# Fitting a nanobody to a branching enzyme

Look first at a leucine on a short helix of the target, where the CDR2 and CDR3 loops of our nanobody meet. The target is a 1,4-alpha-glucan branching enzyme from Acidobacteriota, possibly just one domain of it. Every structure and effect here is computed, and nothing comes from a binding experiment.

Here is the target: MAQSEGLTHTTTDHDEIRHWAEQRGARPARVKSASHRQGHAGMIGLQFPGFPVDELLQPISWDEFFAEFEKNKLALTYQETTVGGLKSNFNKLVTRKGM

And here is the starting nanobody: QVQLQQSGGGLVQAGGSLRLSCAASGRTSSIVIVGWFRQAPGKEREFVGGILWSNGLTTYADSVRGRFTISRDDAKATVYLQMNSLKPEDTAVYYCATADTFSGPLKEEQFDIWGQGTQVTVSS

Structure prediction before any mutation:
Amino acid sequence: MAQSEGLTHTTTDHDEIRHWAEQRGARPARVKSASHRQGHAGMIGLQFPGFPVDELLQPISWDEFFAEFEKNKLALTYQETTVGGLKSNFNKLVTRKGM
Amino acid sequence: QVQLQQSGGGLVQAGGSLRLSCAASGRTSSIVIVGWFRQAPGKEREFVGGILWSNGLTTYADSVRGRFTISRDDAKATVYLQMNSLKPEDTAVYYCATADTFSGPLKEEQFDIWGQGTQVTVSS
């Protein structure tokens, strides 16, 4: 089994997150404008070109992304590589609760 | 907690239609996205389509685009998967799932709460 399979990292470091995302062609994004529905206004995510998620998100700047990231006390859990050694797109935004 | 109850499914001839339902109960205000997945025997579970809870925007995998439609009934807290022009390759166990966060590709690892699954069989 590959050393990196199943290995995930959790980080709040903005440069680390940006580097990881950009290596995969991902762009910072937020949920496309919700009408007047509230929720977590400014819900953010990473937009991977060519994936179905593109239809749900609109691009924003990294500054805007990290402003929301910090406002909501988030961290990014991500995987560097898959079993086959290819770059992994797995990531999940989580709260820093218990960090 | 959120609980998901699926209904629908069954056997249908190619070219036919089915509608699946996914009724959410409990703390539904925590739902950010509802996704539909399917798993054929011996294959990985794959994303079929999803709907954002807050605004109703939808997205679909290329293999079902134009044939499947996801909709929501806010009053019943229920999401539907309308499957038209069904093909034998659509045969699978179909699952609905929810997540309370939204990031990255829409893969099964992002979804925390899952429905029980329902079999859809499309005969040629």
């Amino acid at each position: 089994m590959a050393q990196s399979e199943g290995l995930t990292h959790t980080t709040t470091d903005h440069d680390e997150i940006r580097h990881w995302a950009e290596q995969r062609g991902a762009r910072p994004a937020r949920v496309k404008s919700a009408s007047h529905r509230q929720g977590h206004a400014g819900m953010i995510g990473l937009q991977f070109p060519g994936f179905p998620v593109d239809e749900l998100l609109q691009p924003i700047s990294w500054d805007e992304f990290f402003a929301e990231f910090e406002k909501n006390k988030l961290a990014l859990t991500y995987q560097e590589t898959t079993v086959g050694g290819l770059k992994s797109n797995f990531n999940k935004l989580v709260t820093r609760k218990g960090m | 907690q959120v609980q998901l109850q699926q209904s629908g499914g069954g056997l249908v001839q190619a070219g036919g239609s089915l509608r699946l339902s996914c009724a959410a109960s409990g703390r539904t205000s925590s739902i950010v996205i509802v996704g539909w997945f399917r798993q054929a025997p011996g294959k990985e579970r794959e994303f079929v389509g999803g709907i954002l809870w807050s605004n109703g925007l939808t997205t679909y995998a290329d293999s079902v685009r134009g044939r499947f439609t996801i909709s929501r009934d806010d009053a019943k807290a229920t999401v539907y998967l309308q499957m038209n022009s069904l093909k034998p390759e659509d045969t699978a166990v179909y699952y609905c799932a929810t997540a309370d966060t939204f990031s990255g590709p829409l893969k099964e690892e992002q979804f925390d709460i899952w429905g029980q699954g329902t079999q859809v069989t499309v005969s040629s």

We number each chain sequentially, without an antibody scheme. Residues belong to the binder unless marked as the target's.

Our leucine is target L56. In CDR2, L52 and T59 lean on it, while framework R65 forms a salt bridge with neighbouring target E55. In CDR3, F102 covers the hydrophobic patch of target V31, V53, L56 and L57. This design is our first running best, and each trial makes its swaps on the running best of the moment.

## Trial 1

We begin with S54Y + L106I. S54 grazes target A34 and R37, and L106 rests on target V53. Predicted affinity falls, so we keep the starting design. The variant has no reliable placement, which leaves the cause open.

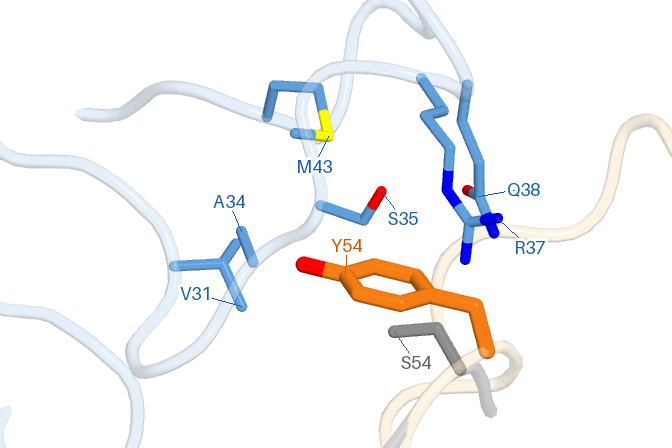
S54Y near target A34 and R37, with the old side chain gray, the new one orange and target residues blue. The close-ups each come from a single predicted structure, whose polar contacts are dashed; the text counts only contacts that most of the models share.

## Trial 2

Next comes G104F + E109D in CDR3. G104 lightly touches target L46, F48, V53 and N91, while E109 lies against target F90. The pair is predicted to be damaging. No dependable structure emerges, but a ring may not fit where glycine sits.

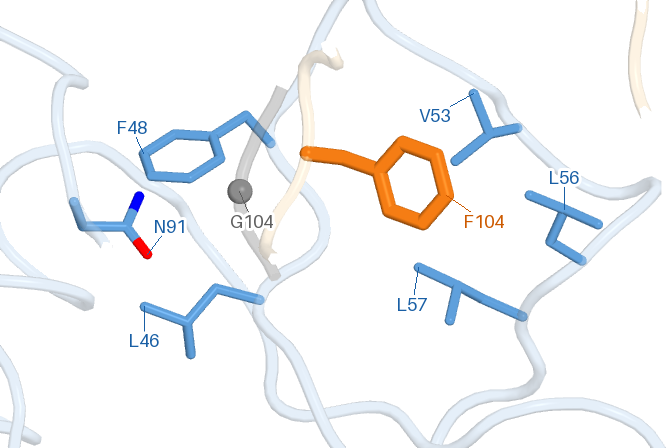
G104F among target L46, F48, V53 and N91.

## Trial 3

Now take L52I + Q110R. L52 contacts target L56, and Q110 in CDR3 skims target N91 and K92. The swaps are predicted to be tolerated, with affinity essentially unchanged, and we carry neither forward.

I52 adds target V31, while R110 finds no lasting partner. D100 gains a salt bridge to target K92, but T59 loses its hydrogen bond to target P52. These and other small trades may cancel.

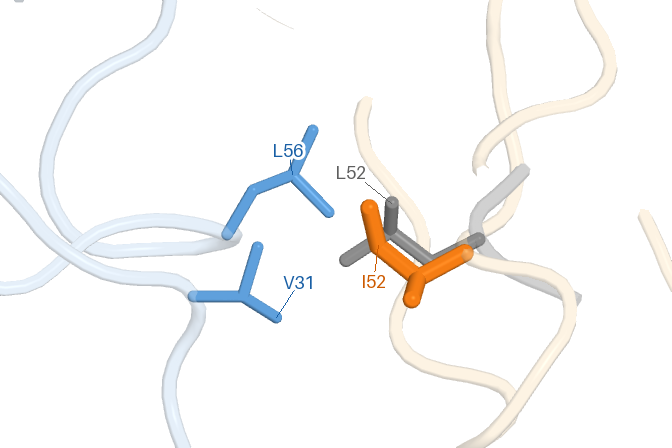
L52I beside target V31 and L56.

## Trial 4

G104L + D112Q enlarges the glycine near target L46 and F48 and neutralizes the CDR3 aspartate paired with target K92. Predicted affinity falls sharply. Without a trustworthy pose, crowding and the missing salt bridge are only suspects.

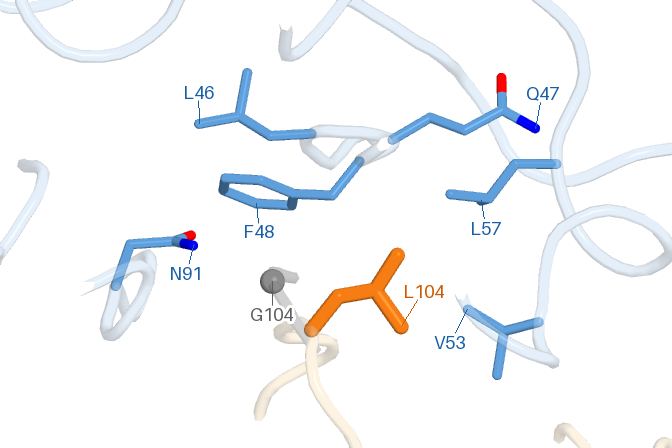
G104L near target L46, F48 and V53.

## Trial 5

Consider N55V + T59H + P105L + L106E. In CDR2, N55 and T59 hydrogen-bond to the target backbone at K32 and P52, respectively. In CDR3, P105 sits against target F48, F51 and N89, and L106 against target V53. The set is predicted to be severely damaging. Its pose is uncertain, though a charge beside hydrophobic target V53 is plausibly costly.

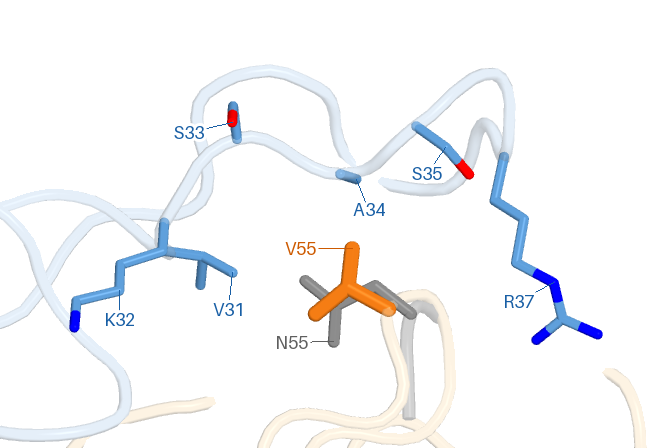
N55V near target K32, S33 and A34.

## Trial 6

F102S + S103T + G104A + E109L stays within CDR3. F102 covers the hydrophobic patch, S103 bonds to the backbone of target L93, G104 brushes target L46, and E109 meets target F90. Predicted affinity falls steeply. We get no credible complex, but serine presumably leaves much of the patch uncovered.

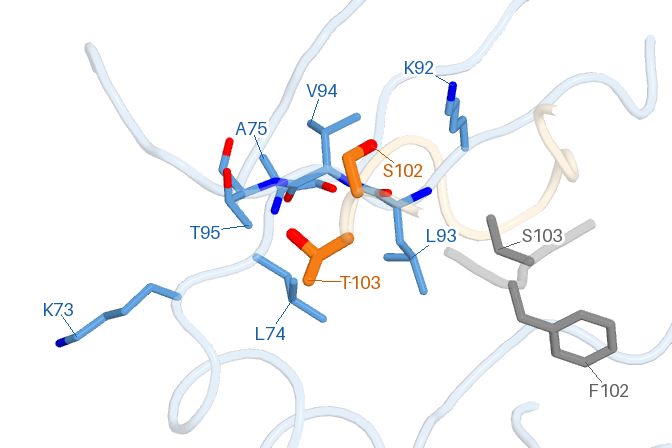
F102S + S103T near target K92, L93 and V94.

## Trial 7

With V32Y + T101Q we visit CDR1, where V32 touches target M43. T101, in CDR3, only just reaches target K92 and L93. Here predicted affinity falls. Both side chains grow, but we have no settled pose to tell us whether size is responsible.

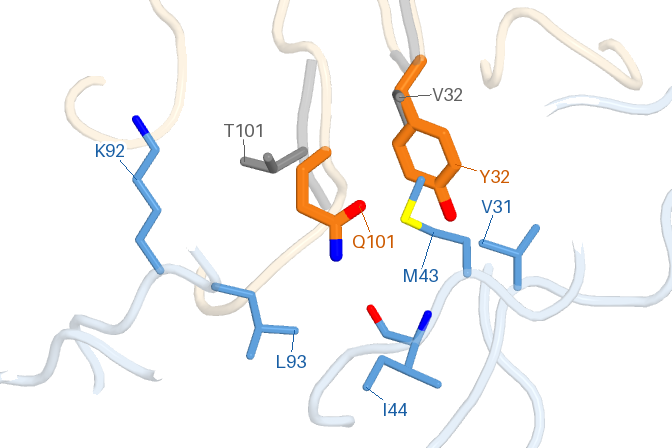
V32Y + T101Q with target M43, K92 and L93.

## Trial 8

We turn to L57W + T59V + T101V + L106I. L57 in CDR2 lies along target K32, and T59 hydrogen-bonds to target P52 and E55. T101 grazes target L93, and L106 contacts target V53. The combination is predicted to be damaging. The structure is unresolved, but valine lacks threonine's hydroxyl, so lost hydrogen bonds may contribute.

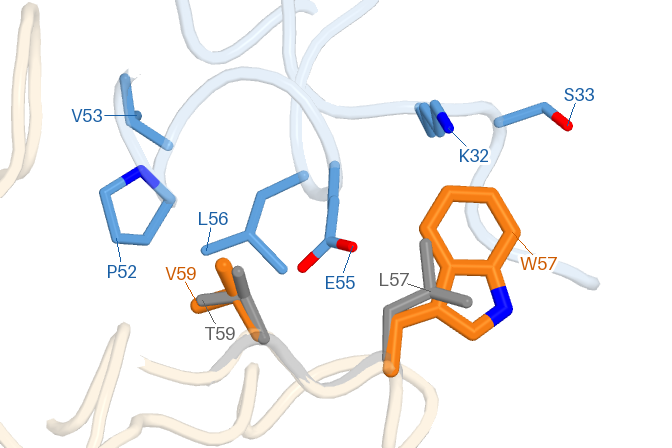
L57W + T59V near target K32, P52 and E55.

## Trial 9

What about G104E + P105F? The glycine sits just off target L46 and V53, and the proline nestles against target F48, F51 and N89. Predicted affinity falls. No clear pose emerges. Glycine and proline both have unusual backbone preferences, so replacing them may reshape the loop.

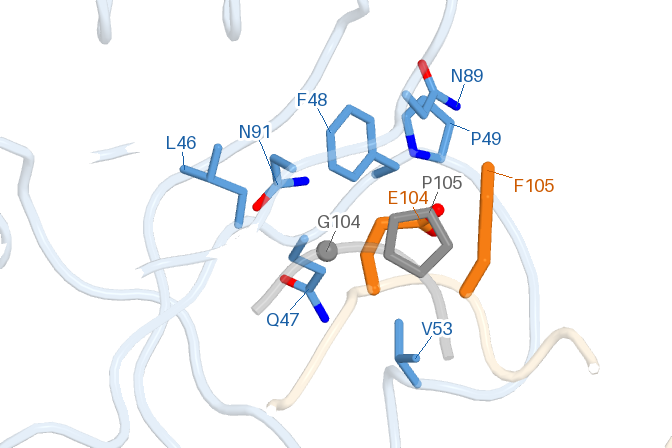
G104E + P105F near target L46, F48 and N89.

## Trial 10

T59L + T101S + F102L + S103N replaces the hydroxyl bonded to target P52 and E55, a light contact with target K92, the ring on the hydrophobic patch, and the serine bonded to target L93. This is predicted to be highly damaging. We cannot place the variant, but it may disturb both loops' footholds at once.

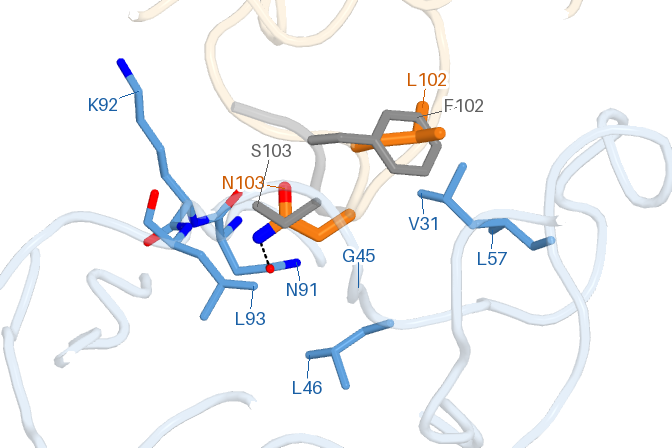
F102L + S103N with target V31, L57 and L93.

## Trial 11

Next is L57E + T58Y + G104H + D112N. L57 leans on target K32, T58 skims target E55 and L56, G104 brushes target F48, and D112 pairs with target K92. Predicted affinity falls, and the pose is unreliable. As in trial 4, added bulk at 104 or lost charge at 112 could be responsible.

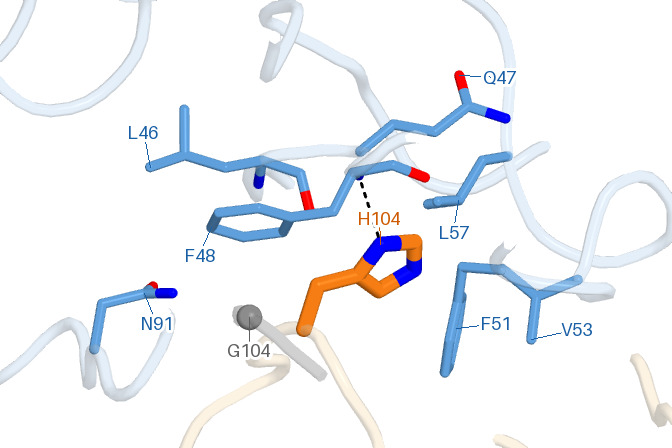
G104H among target L46, F48, F51 and V53.

## Trial 12

Now we try T59S + P105N + L106I + E109W. T59 bonds to target P52 and E55, and P105 touches target F48, F51 and N89. L106 meets target V53, and E109 target F90. Predicted affinity rises, and all four swaps enter the running best.

S59 preserves the hydroxyl's bonds, and N105 bonds to the backbone of target N89. I106 reaches target F51 as well as V53, while W109 spreads over target N89 and F90. Nearby, S103 trades its bond to target L93 for one to target L46, and K107 settles against target F51. Broader hydrophobic coverage with polar anchors intact may explain the gain, though no swap is isolated.

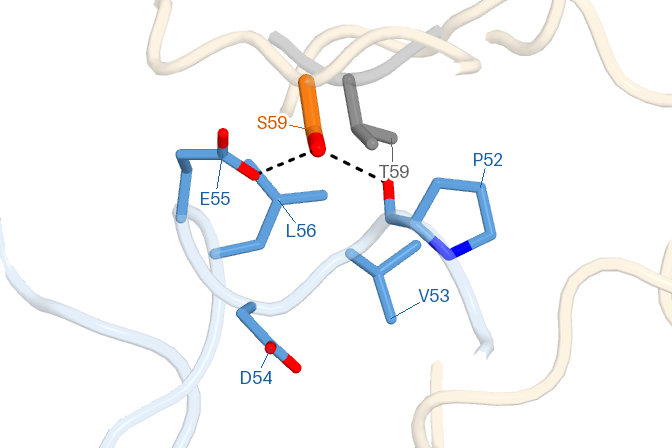
T59S beside target P52, E55 and L56.

## Trial 13

From there we make S59K + F102I + N105K + W109F. S59 bonds to target P52 and E55, and F102 covers target V31, V53 and L56. N105 bonds to target N89, and W109 lies over target N89 and F90. Predicted affinity falls a long way. No convincing pose remains, but long lysines probably cannot reproduce the bonds of short polar side chains.

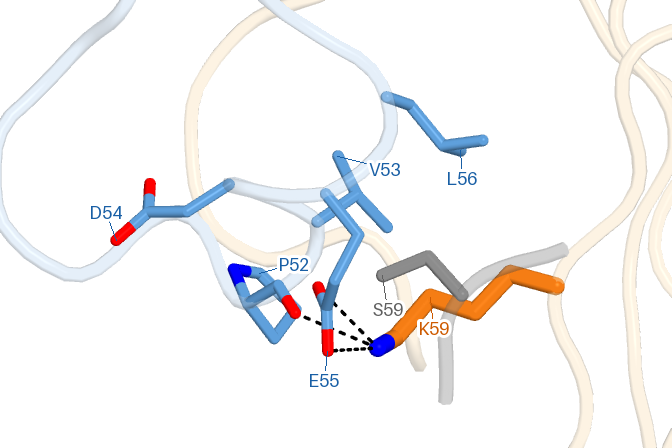
S59K near target P52, D54 and E55.

## Trial 14

In S54Y + F102H, the serine has no regular partner, while the phenylalanine rests on target V31, V53 and L56. The pair is predicted to be strongly damaging. With no dependable contacts to inspect, we cannot assign the loss to either swap.

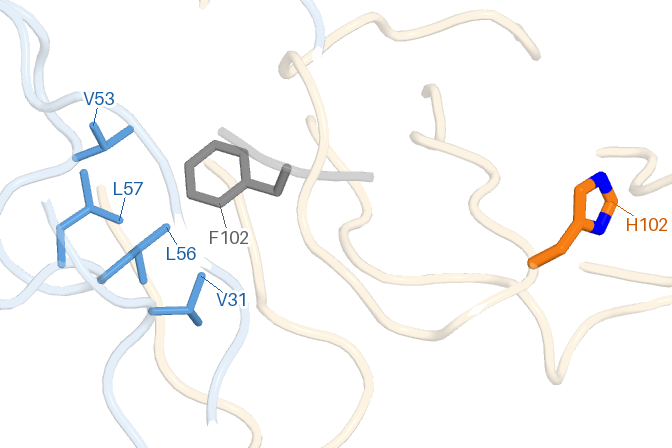
F102H with target V31, V53, L56 and L57.

## Trial 15

Take L57E + F102W + S103L + W109M. L57 touches target K32, F102 occupies the patch, S103 bonds to target L46 and N91, and W109 covers target N89 and F90. Predicted affinity falls heavily. The geometry is uncertain, though larger neighbours at 102 and 103 might crowd the loop.

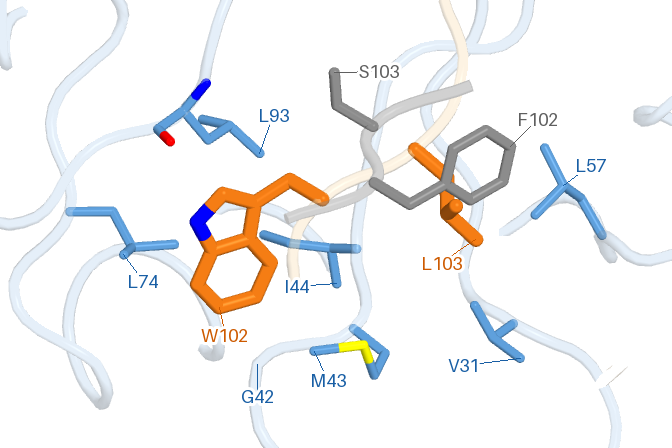
F102W + S103L near target V31, M43 and L93.

## Trial 16

F102H + K107N changes the ring on target V31, V53 and L56 and the CDR3 lysine against target F51. The pair is predicted to be strongly advantageous, and both swaps join the running best.

The binder shifts. H102 now lies on target M43, N107 hydrogen-bonds to the backbone of target N91, and I106 covers target V53, L56 and L57. S103 loses its bond to target L46, but G104 and N105 pair backbone to backbone with target I44. Framework F47 also gains target F51.

The gain plausibly comes from CDR3 fitting along the target's strand while isoleucine takes over the patch. Remember that trial 14 also contains F102H, so histidine's value seems to depend on the accompanying swap.

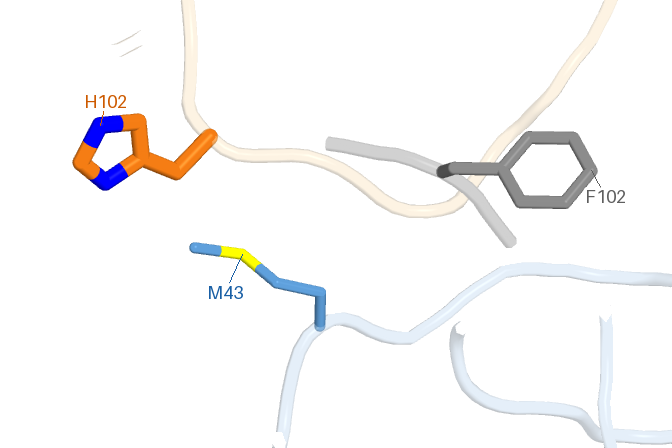
F102H beside target M43.

## Trial 17

We move to I51H + I106H. I51 in CDR2 grazes target L56, while I106 sits on target V53, L56 and L57. Predicted affinity falls sharply. We lack a firm pose, but polar histidine is probably a poor match for that aliphatic surface.

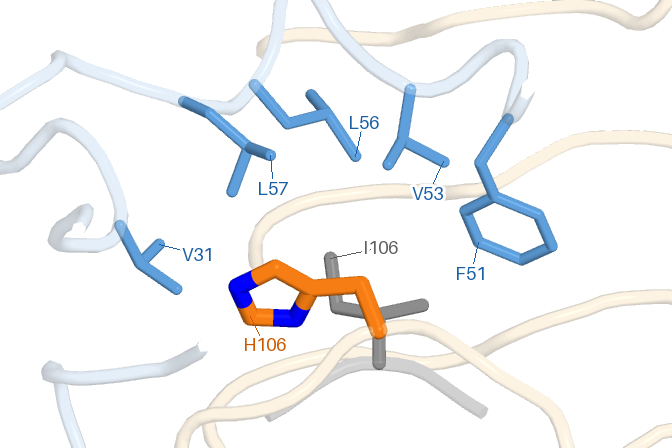
I106H among target V53, L56 and L57.

## Trial 18

Consider S54D + N55L + I106L + E108P. S54 brushes target H40, N55 bonds to the backbone of target K32, I106 fills the patch, and E108 skims target A2. The set is predicted to be very damaging.

The binder moves again. D54 has no stable partner, L55 touches target K32 without the hydrogen bond, and P108 lands on target V31 and M43. L106 leaves the patch, H102 leaves target M43, and the backbone pairing with target I44 disappears. The new contacts apparently cannot repay those losses.

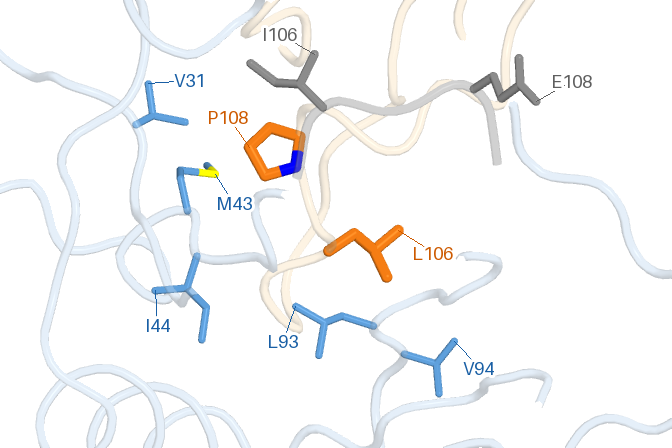
I106L + E108P with target V31, M43, I44 and L93.

## Trial 19

Now take L52M + S54D + S59N + N107Y. L52 contacts target V31, K32 and L56, and S54 grazes target H40. S59 bonds to target P52 and E55, and N107 to target N91. Predicted affinity falls steeply. No reliable structure shows why, though disrupted hydrogen bonds at 59 and 107 are reasonable suspects.

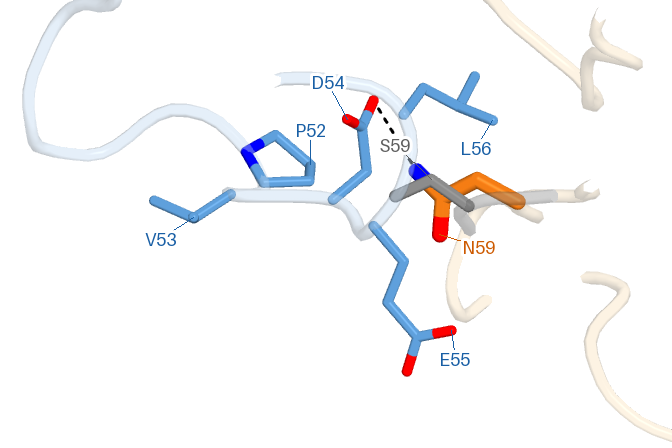
S59N beside target P52, E55 and L56.

## What this target wants

The best design overall comes from trial 16 and carries T59S + F102H + P105N + L106I + K107N + E109W. Its predicted affinity is far above that of the start, and its interface is modelled with confidence.

Here is its sequence: QVQLQQSGGGLVQAGGSLRLSCAASGRTSSIVIVGWFRQAPGKEREFVGGILWSNGLTSYADSVRGRFTISRDDAKATVYLQMNSLKPEDTAVYYCATADTHSGNINEWQFDIWGQGTQVTVSS

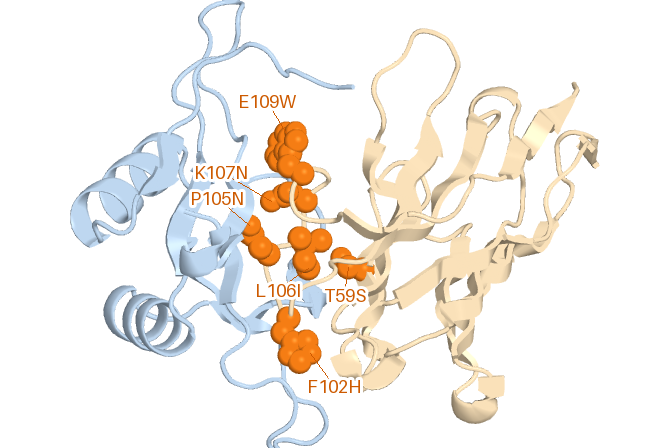
The whole final complex, with the target pale blue, the binder pale orange and side chains that differ from the start as orange spheres.

So what do the predictions favor? Every swap comes with others, so these lessons are inferences. Around our leucine, target L56, they favor hydrophobic cover from aliphatic L52 and I106, with aromatic F47 on target F51, P52 and V53. Farther out, a broad ring at 109 suits target F90, while V32 and H102 meet target M43.

They also favor compact polar side chains that reach the target's backbone: a small hydroxyl at 59 for target P52, and asparagines at 55, 105 and 107 for target K32, L46 and N91, respectively. Q110 bonds to target L93, and R65 supplies a positive charge for target E55. Glycine at 104 probably lets CDR3 lie close along target I44.

The predictions argue against combinations that add a side chain at 104, remove the hydroxyl at 59, or put a charged or polar residue at 106.